Nanobody variants against a bacterial GntR family transcriptional regulator

The starting design is a 117-residue nanobody (VHH) that sits against a mostly helical face of its target, a bacterial GntR family transcriptional regulator. All structures and effects here come from computational prediction of the interface, and none is measured.

Target sequence: MKLMQNSGVPIYQQIADSFKTDILAGRYEQGEFLPSIRGLAKDLKISVITTMKAYEQLADEGLITAAQGKGFYVNAQDSEMIKEQHLRKVEESLTDAIAAAEVAGISNDELKGMLEALLEVDK

Starting nanobody: QLQLVESGGGLVQAGGSLRLSCTASGSIDAAGWFRQGPGKEREFVASIGWSGGITYYVDSVKGRFTISRDNAKNTLYLQMNSLKSEDTAVYYCAALAADDWLDLLHWGKGTRVTVSS

Structure prediction before any mutation:
């Protein structure tokens, strides 16, 4: 995972968001353990306290559970949360494309045509 | 600026107990204790989440040390039981401010704990 200094997003939130994305994308199985707080803090060169805050946020959202003496494991995911996360990612990507199209002088009709062409690639 | 003041350090015989306190000038989020022994680097001891429901300890203190907090008093505690000579260190409180989104870890000045054999 890459952490961005000066991004306007706190480091603990970047960590939490990265794991949330991975969990909801199915990159972690139910019951699979996340990295230990100390191991993650060492790998990212950040404080254990910051890592604890990120994991506490994930636990408060119901994504992980602390198993005393063993670490934090991934919970069974709510199907509505998974759907919400995917929809938000689609919206975010489309918003970025619209912004890029405005900068490039690409009209809405051209952008729609580009999207239609991309949807046809595997046909 | 969030300020942290530790207290409760002192001289104690091996097998004894001490309770450290850390009083913050404002509300604190995730917090913990670190220690630095003579000639050693600062090391993590214990941490606690904002609600107090999630705690984490270094293996060498599990079962002997208990971290707790009283959010109404902005105070963090470390109960140290069954003290050993290797627990001799300056103990530092560290915390994230509840209203600070910069991930800046605030530190106390430390309190000295000496465990005699």
């Amino acid at each position: 995972m890459k952490l961005m200094q000066n991004s306007g997003v706190p480091i603990y939130q970047q960590i939490a968001d990265s794991f949330k994305t991975d969990i909801l994308a199915g990159r972690y199985e139910q019951g699979e353990f996340l990295p230990s707080i100390r191991g993650l803090a060492k790998d990212l060169k950040i404080s254990v306290i910051t890592t604890m805050k990120a994991y506490e946020q994930l636990a408060d959202e119901g994504l992980i559970t602390a198993a005393q003496g063993k670490g934090f494991y991934v919970n069974a995911q709510d199907s509505e949360m998974i759907k919400e996360q995917h929809l938000r990612k689609v919206e975010e990507s489309l918003t970025d494309a619209i912004a890029a199209a405005e900068v490039a002088g690409i009209s809405n009709d051209e952008l729609k045509g580009m999207l239609e062409a991309l949807l046809e690639v595997d046909k | 600026q969030l300020q942290l003041v530790e207290s409760g350090g002192g001289l104690v015989q091996a097998g004894g107990s001490l309770r450290l306190s850390c009083t913050a000038s404002g509300s604190i989020d995730a917090a913990g204790w670190f220690r630095q022994g003579p000639g050693k680097e600062r090391e993590f001891v214990a941490s606690i989440g904002w609600s107090g429901g999630i705690t984490y300890y270094v293996d060498s203190v599990k079962g002997r040390f208990t971290i707790s907090r009283d959010n109404a008093k902005n105070t963090l505690y470390l109960q140290m039981n069954s003290l050993k000579s290797e627990d001799t260190a300056v103990y530092y409180c560290a915390a994230l401010a509840a209203d600070d989104w910069l991930d800046l870890l605030h530190w106390g000045k430390g309190t000295r704990v000496t465990v005699s054999s």

Positions are counted sequentially along each chain, not by an antibody numbering scheme. In the middle of the interface, binder F34, L96 and L105 gather around target I49, and binder F44 rests on the neighbouring V48. Target K53 lies against binder A30 and L96 and forms a salt bridge with binder D29, which is also near the like charge of target E56.

On one flank, binder W50 and S51 make backbone hydrogen bonds to target E56, binder I54 lies across target M52, E56 and F72, and binder Y56 leans on target I37 and R38. On the other, binder W101 and D103 meet target P10, with D103 also hydrogen bonding to the backbone of target I11 and Y12. Each design is made from and compared with the parent, meaning the best design so far.

1. D to Y at position 29 gives a poorer predicted binder. The aspartate pairs with target K53, whereas the tyrosine cannot be placed reliably. Losing the salt bridge probably costs more than is gained by removing a negative charge near target E56.

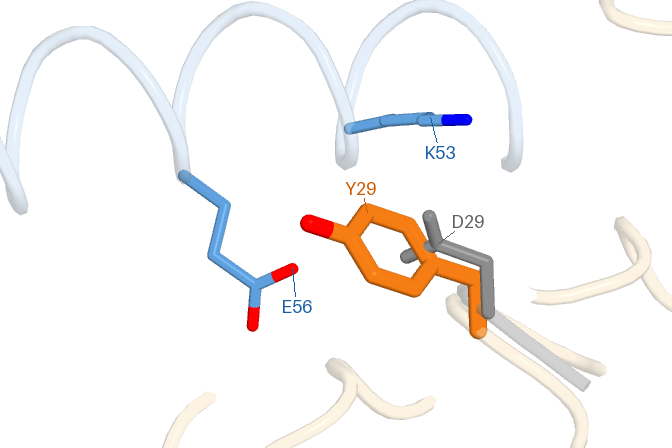
D to Y at binder position 29, with the old side chain in gray, the new one in orange and target K53 and E56 in blue. Only one of the repeated predictions is pictured each time, with dashes for its possible hydrogen bonds; the text counts only contacts that most of the models share.

2. Y to D at position 56 is predicted to strengthen binding. The ring's contacts with target I37 and R38 give way to a salt bridge with R38, suggesting that this arginine is better served by an opposite charge than by an aromatic surface. Elsewhere, binder A30, F44 and W50 gain contact with target M52, R38 and E56, respectively. This design becomes the parent.

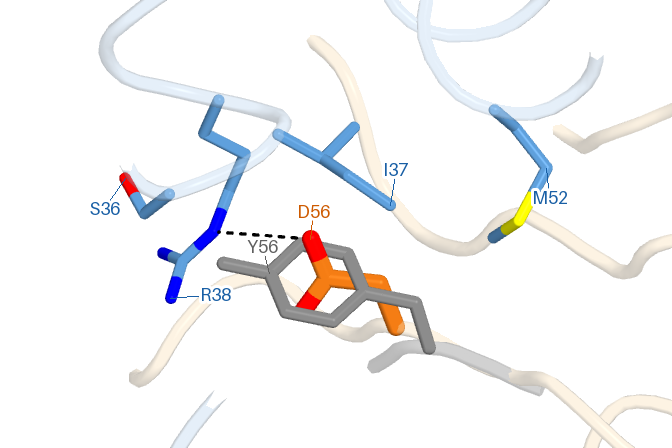
Y to D at position 56, beside target I37, R38 and M52.

3. With I to A at position 54, the design is predicted to bind worse. Isoleucine spans target M52 and E56 on a helix and F72 on a strand, while alanine reaches only F72. A methyl group seems too small to cover this patch, and I54 stays.

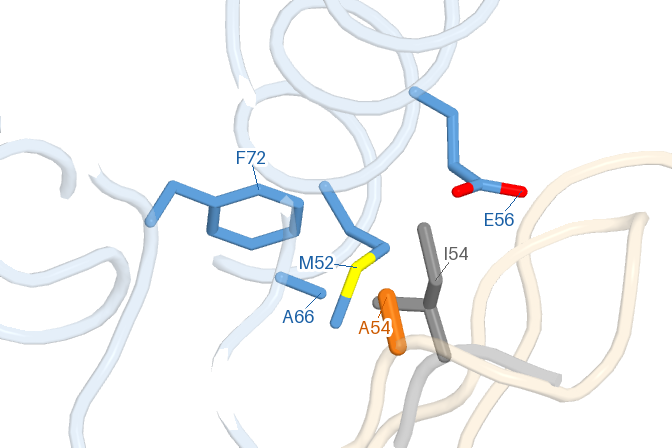
I to A at position 54, with target M52, E56, A66 and F72.

4. Changing A to L at position 31 is predicted to weaken binding. Either residue only grazes target I49, so the extra carbons add no useful contact. The pose shifts, moving binder D29 away from target E56 but also taking binder A30 off target M52 and K53. The leucine may be disturbing how its neighbours sit.

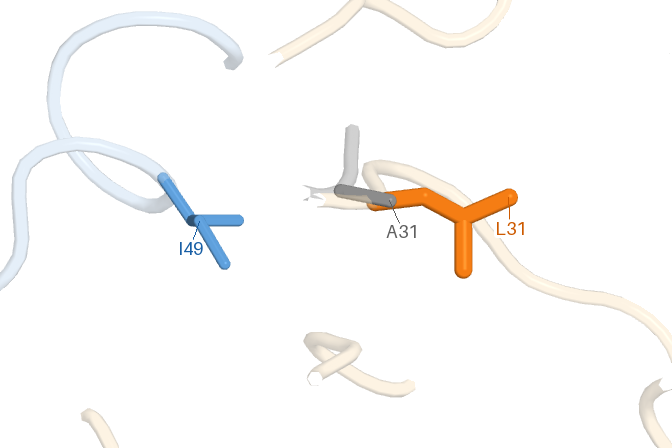
A to L at position 31, near target I49.

5. This design combines I to L at position 54 with D to Y at position 56, and it is a poorer predicted binder. L54 keeps target E56 and F72 but loses M52, which binder A30 also leaves. Y56 returns to lying against target I37 and R38, without the salt bridge. Design 2 makes the loss of D56 a likely contributor, but the effect of the leucine cannot be separated out.

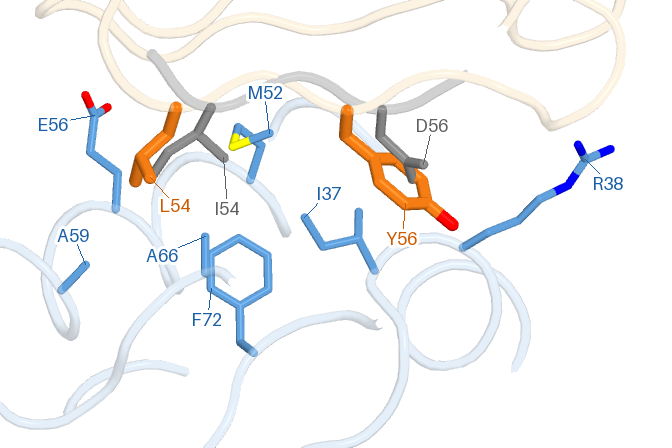
I to L at position 54 and D to Y at position 56, with target I37, R38, M52, E56 and F72.

6. G to E at position 32 is predicted to weaken binding greatly. The glycine has only marginal contact with target I49, and the placement of the glutamate is uncertain. One possible reading is that a long, charged side chain finds neither room nor a partner beside this hydrophobic part of the target.

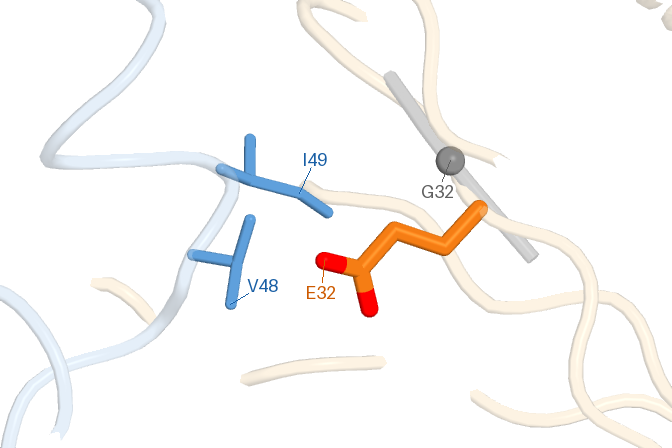
G to E at position 32, near target V48 and I49.

7. W to R at position 50 makes a better predicted binder. The backbone hydrogen bond to target E56 survives, while the ring's contact with that residue goes. No new contact explains the gain, though a positive charge may suit the acidic surroundings of target E56 and D60. R50 joins D56 in the parent.

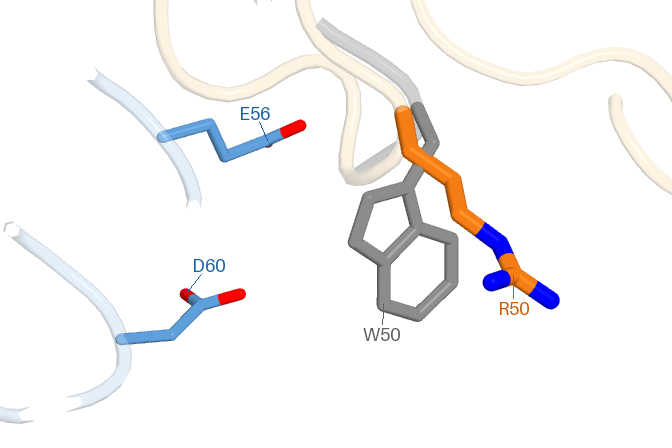
W to R at position 50, with target E56 and D60.

8. After a change of I to W at position 48, the design is predicted to bind far worse. Isoleucine just brushes target M52, and tryptophan does no more than brush M52 and E56. Binder S51 loses its backbone hydrogen bond to target E56, binder D29 moves away from E56, and binder A30 leaves target M52. The large ring probably distorts the nearby binding surface.

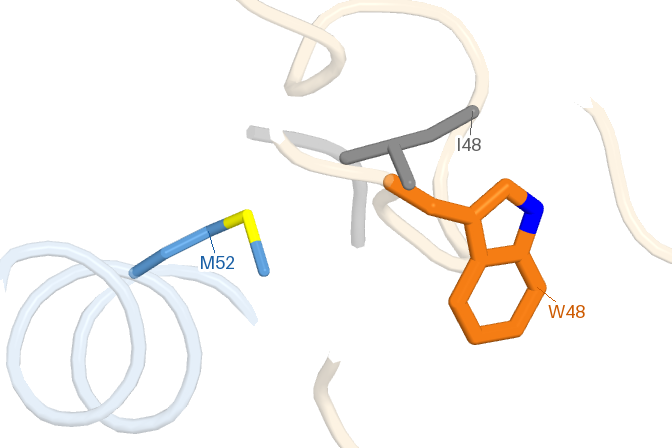
I to W at position 48, near target M52.

9. Together, L to W at position 96 and D to Y at position 103 give a much poorer predicted binder. W96 keeps target K53 and adds Y12 and T50, hydrogen bonding to the latter, but gives up I49. Y103 stays against target P10 while losing the I11 contact and the hydrogen bonds to the I11 and Y12 backbone. Binder W101 also loses target P10 and a hydrogen bond to the backbone of target G8. The losses appear to outweigh the new contacts, but neither change is tested alone.

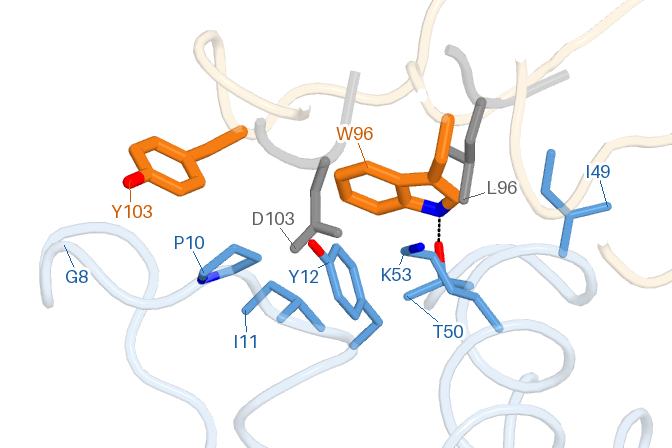
L to W at position 96 and D to Y at position 103, with target P10, I11, Y12, I49, T50 and K53.

10. Together, S to G at position 47 and W to T at position 101 are predicted to strengthen binding. Position 47 remains at the fringe of target I49 and M52 and loses its faint contact with V48. T101 only skims target P10, where tryptophan lies against that proline and hydrogen bonds to the G8 backbone. Binder Y57 gains a backbone hydrogen bond to target R38, while binder A30 and I54 come off target M52. The smaller residues may let the nanobody settle toward R38, although the credit cannot be divided. Both changes pass into the parent.

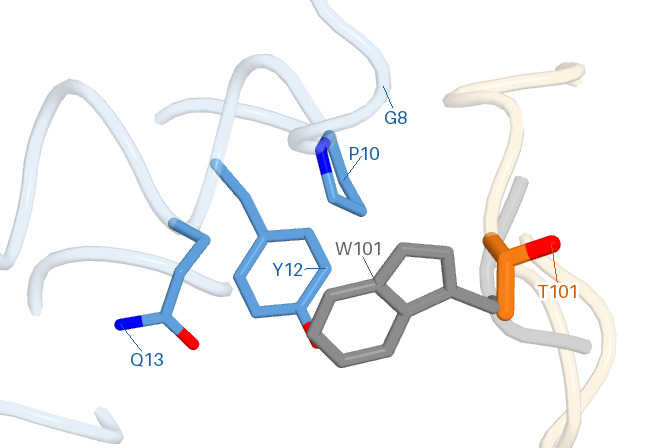
W to T at position 101, with target G8, P10, Y12 and Q13.

11. The design with G to Y at position 49 is predicted to bind much worse. Glycine hardly reaches target M52 and E56, whereas tyrosine presses against both and against F72. Binder I54 trades target E56 and F72 for A66, and binder T55 gains a hydrogen bond to target Q68, but the bond from binder Y57 to target R38 is lost. The ring seems to win its contacts by displacing I54.

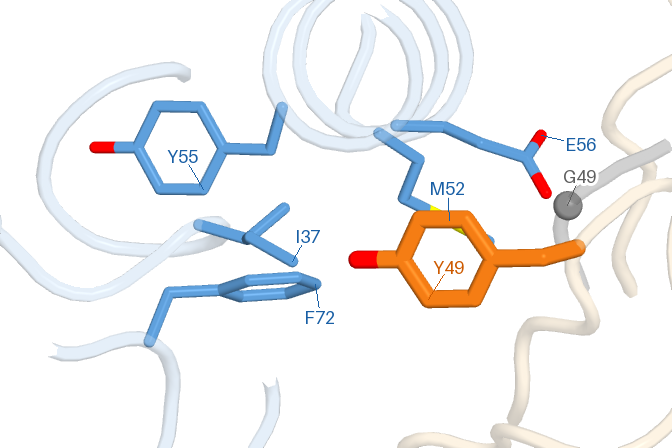
G to Y at position 49, with target I37, M52, Y55, E56 and F72.

12. A to S at position 31 leaves predicted binding about the same. Serine, like alanine, makes only glancing contact with target I49. Taken with the leucine in design 4, this suggests that small size matters more here than polarity. The parent keeps A31.

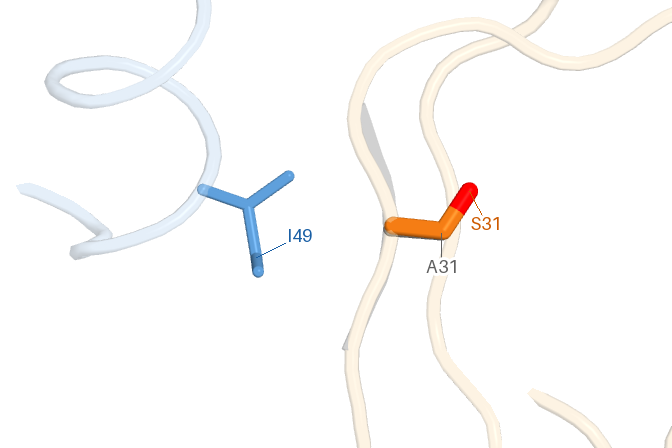
A to S at position 31, near target I49.

13. D to W at position 29 yields a far poorer predicted binder. Tryptophan still lies against target K53 and removes the like charge near target E56, but it cannot form the salt bridge. With both aromatic replacements faring worse, the charge pair looks like the valuable part of this contact.

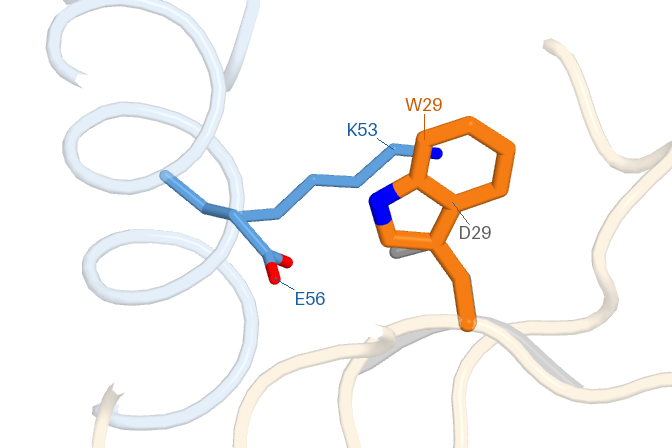
D to W at position 29, with target K53 and E56.

14. Changing I to Y at position 48 is predicted to weaken binding. Both residues have only slight contact with target M52, so the contacts do not explain the result. As with the tryptophan in design 8, an aromatic ring may fit poorly within the nanobody itself.

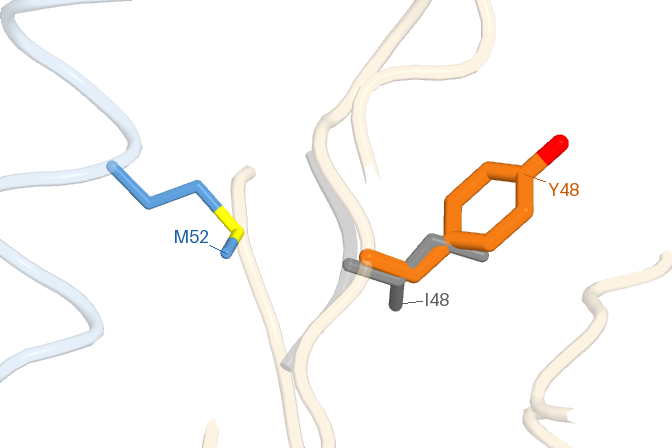
I to Y at position 48, near target M52.

15. With I to W at position 48 and S to Y at position 51, the design is predicted to bind far worse. W48 remains at the edge of target M52. Y51 lies along target E56, A59 and D60 and hydrogen bonds to D60, in place of serine's backbone and side-chain hydrogen bonds to E56. At target R38, binder D56 loses its close packing and binder Y57 its hydrogen bond. W48 is already very costly alone on an earlier parent, so the effect of Y51 remains unclear.

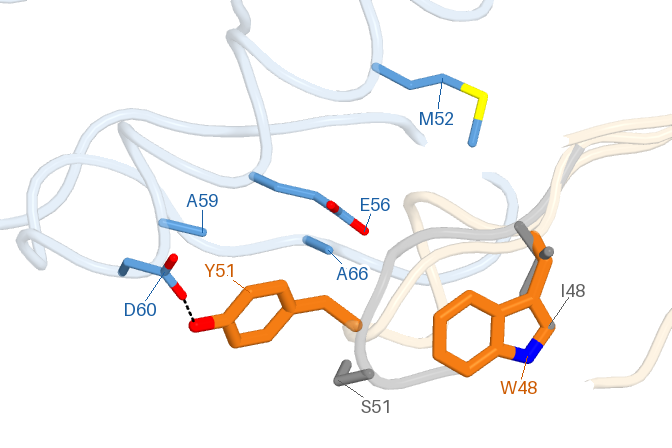
S to Y at position 51 and I to W at position 48, with the old binder laid onto the new pose beside target M52, E56, A59 and D60.

16. A to Y at position 30 is predicted to weaken binding sharply. Alanine tucks against target I49 and K53, and the model gives no dependable position for tyrosine. The space probably fits a methyl group but not a ring.

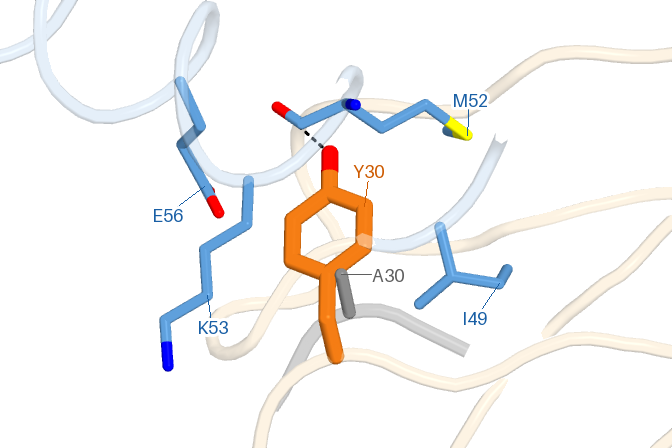
A to Y at position 30, with target I49, M52, K53 and E56.

17. With D to F at position 103, the design is predicted to bind about as well as the parent. Aspartate touches target P10 and I11 and hydrogen bonds to the I11 and Y12 backbone. Phenylalanine instead rests against target P10, Y12 and K53, and binder L102 gains contact with target G8. The new packing appears to offset the lost hydrogen bonds. The parent keeps D103.

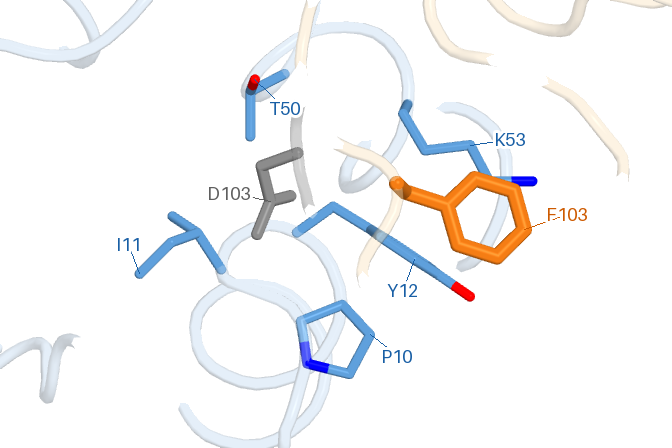
D to F at position 103, with target P10, I11, Y12, T50 and K53.

The best of the series is design 10, a far better predicted binder than the start, with a confidently modelled interface. It carries S to G at position 47, W to R at position 50, Y to D at position 56 and W to T at position 101.

Final nanobody: QLQLVESGGGLVQAGGSLRLSCTASGSIDAAGWFRQGPGKEREFVAGIGRSGGITDYVDSVKGRFTISRDNAKNTLYLQMNSLKSEDTAVYYCAALAADDTLDLLHWGKGTRVTVSS

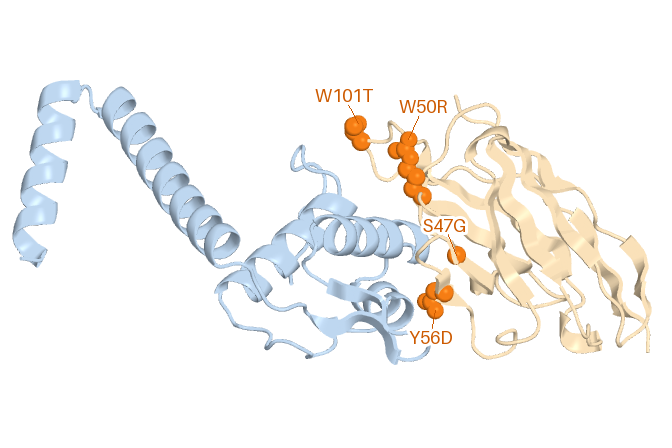
The whole final complex, with the target in pale blue, the binder in pale orange and the side chains that differ from the start as orange spheres.

For this target, the predictions favor a hydrophobic centre bordered by well-matched charges. In the best design, binder A30, F34, L96 and L105 surround target I49, and binder F44 covers target V48 and R38, although of these binder positions only 30 is varied alone. At position 54, a hydrophobic side chain as large as isoleucine is favored for reaching target E56 and F72.

Around that centre, the predictions favor aspartate at binder position 29 for target K53 and at position 56 for target R38. In the final model, R38 also has a salt bridge with binder D59 and a backbone hydrogen bond with binder Y57, despite the like charge of binder K62 nearby. Target E56 is held by hydrogen bonds from binder positions 50 and 51, with arginine preferred over tryptophan at 50. Binder G47 and T101 are favored as a pair, and position 103 accepts either aspartate's hydrogen bonds or phenylalanine's packing.

The main thing to avoid is added bulk in the binder's closely fitted positions. The predictions favor alanine at 30, alanine or serine at 31, glycine at 32 and 49, and isoleucine over an aromatic residue at 48. A larger side chain can touch more of the target and still give a poorer predicted binder when its neighbours lose their contacts.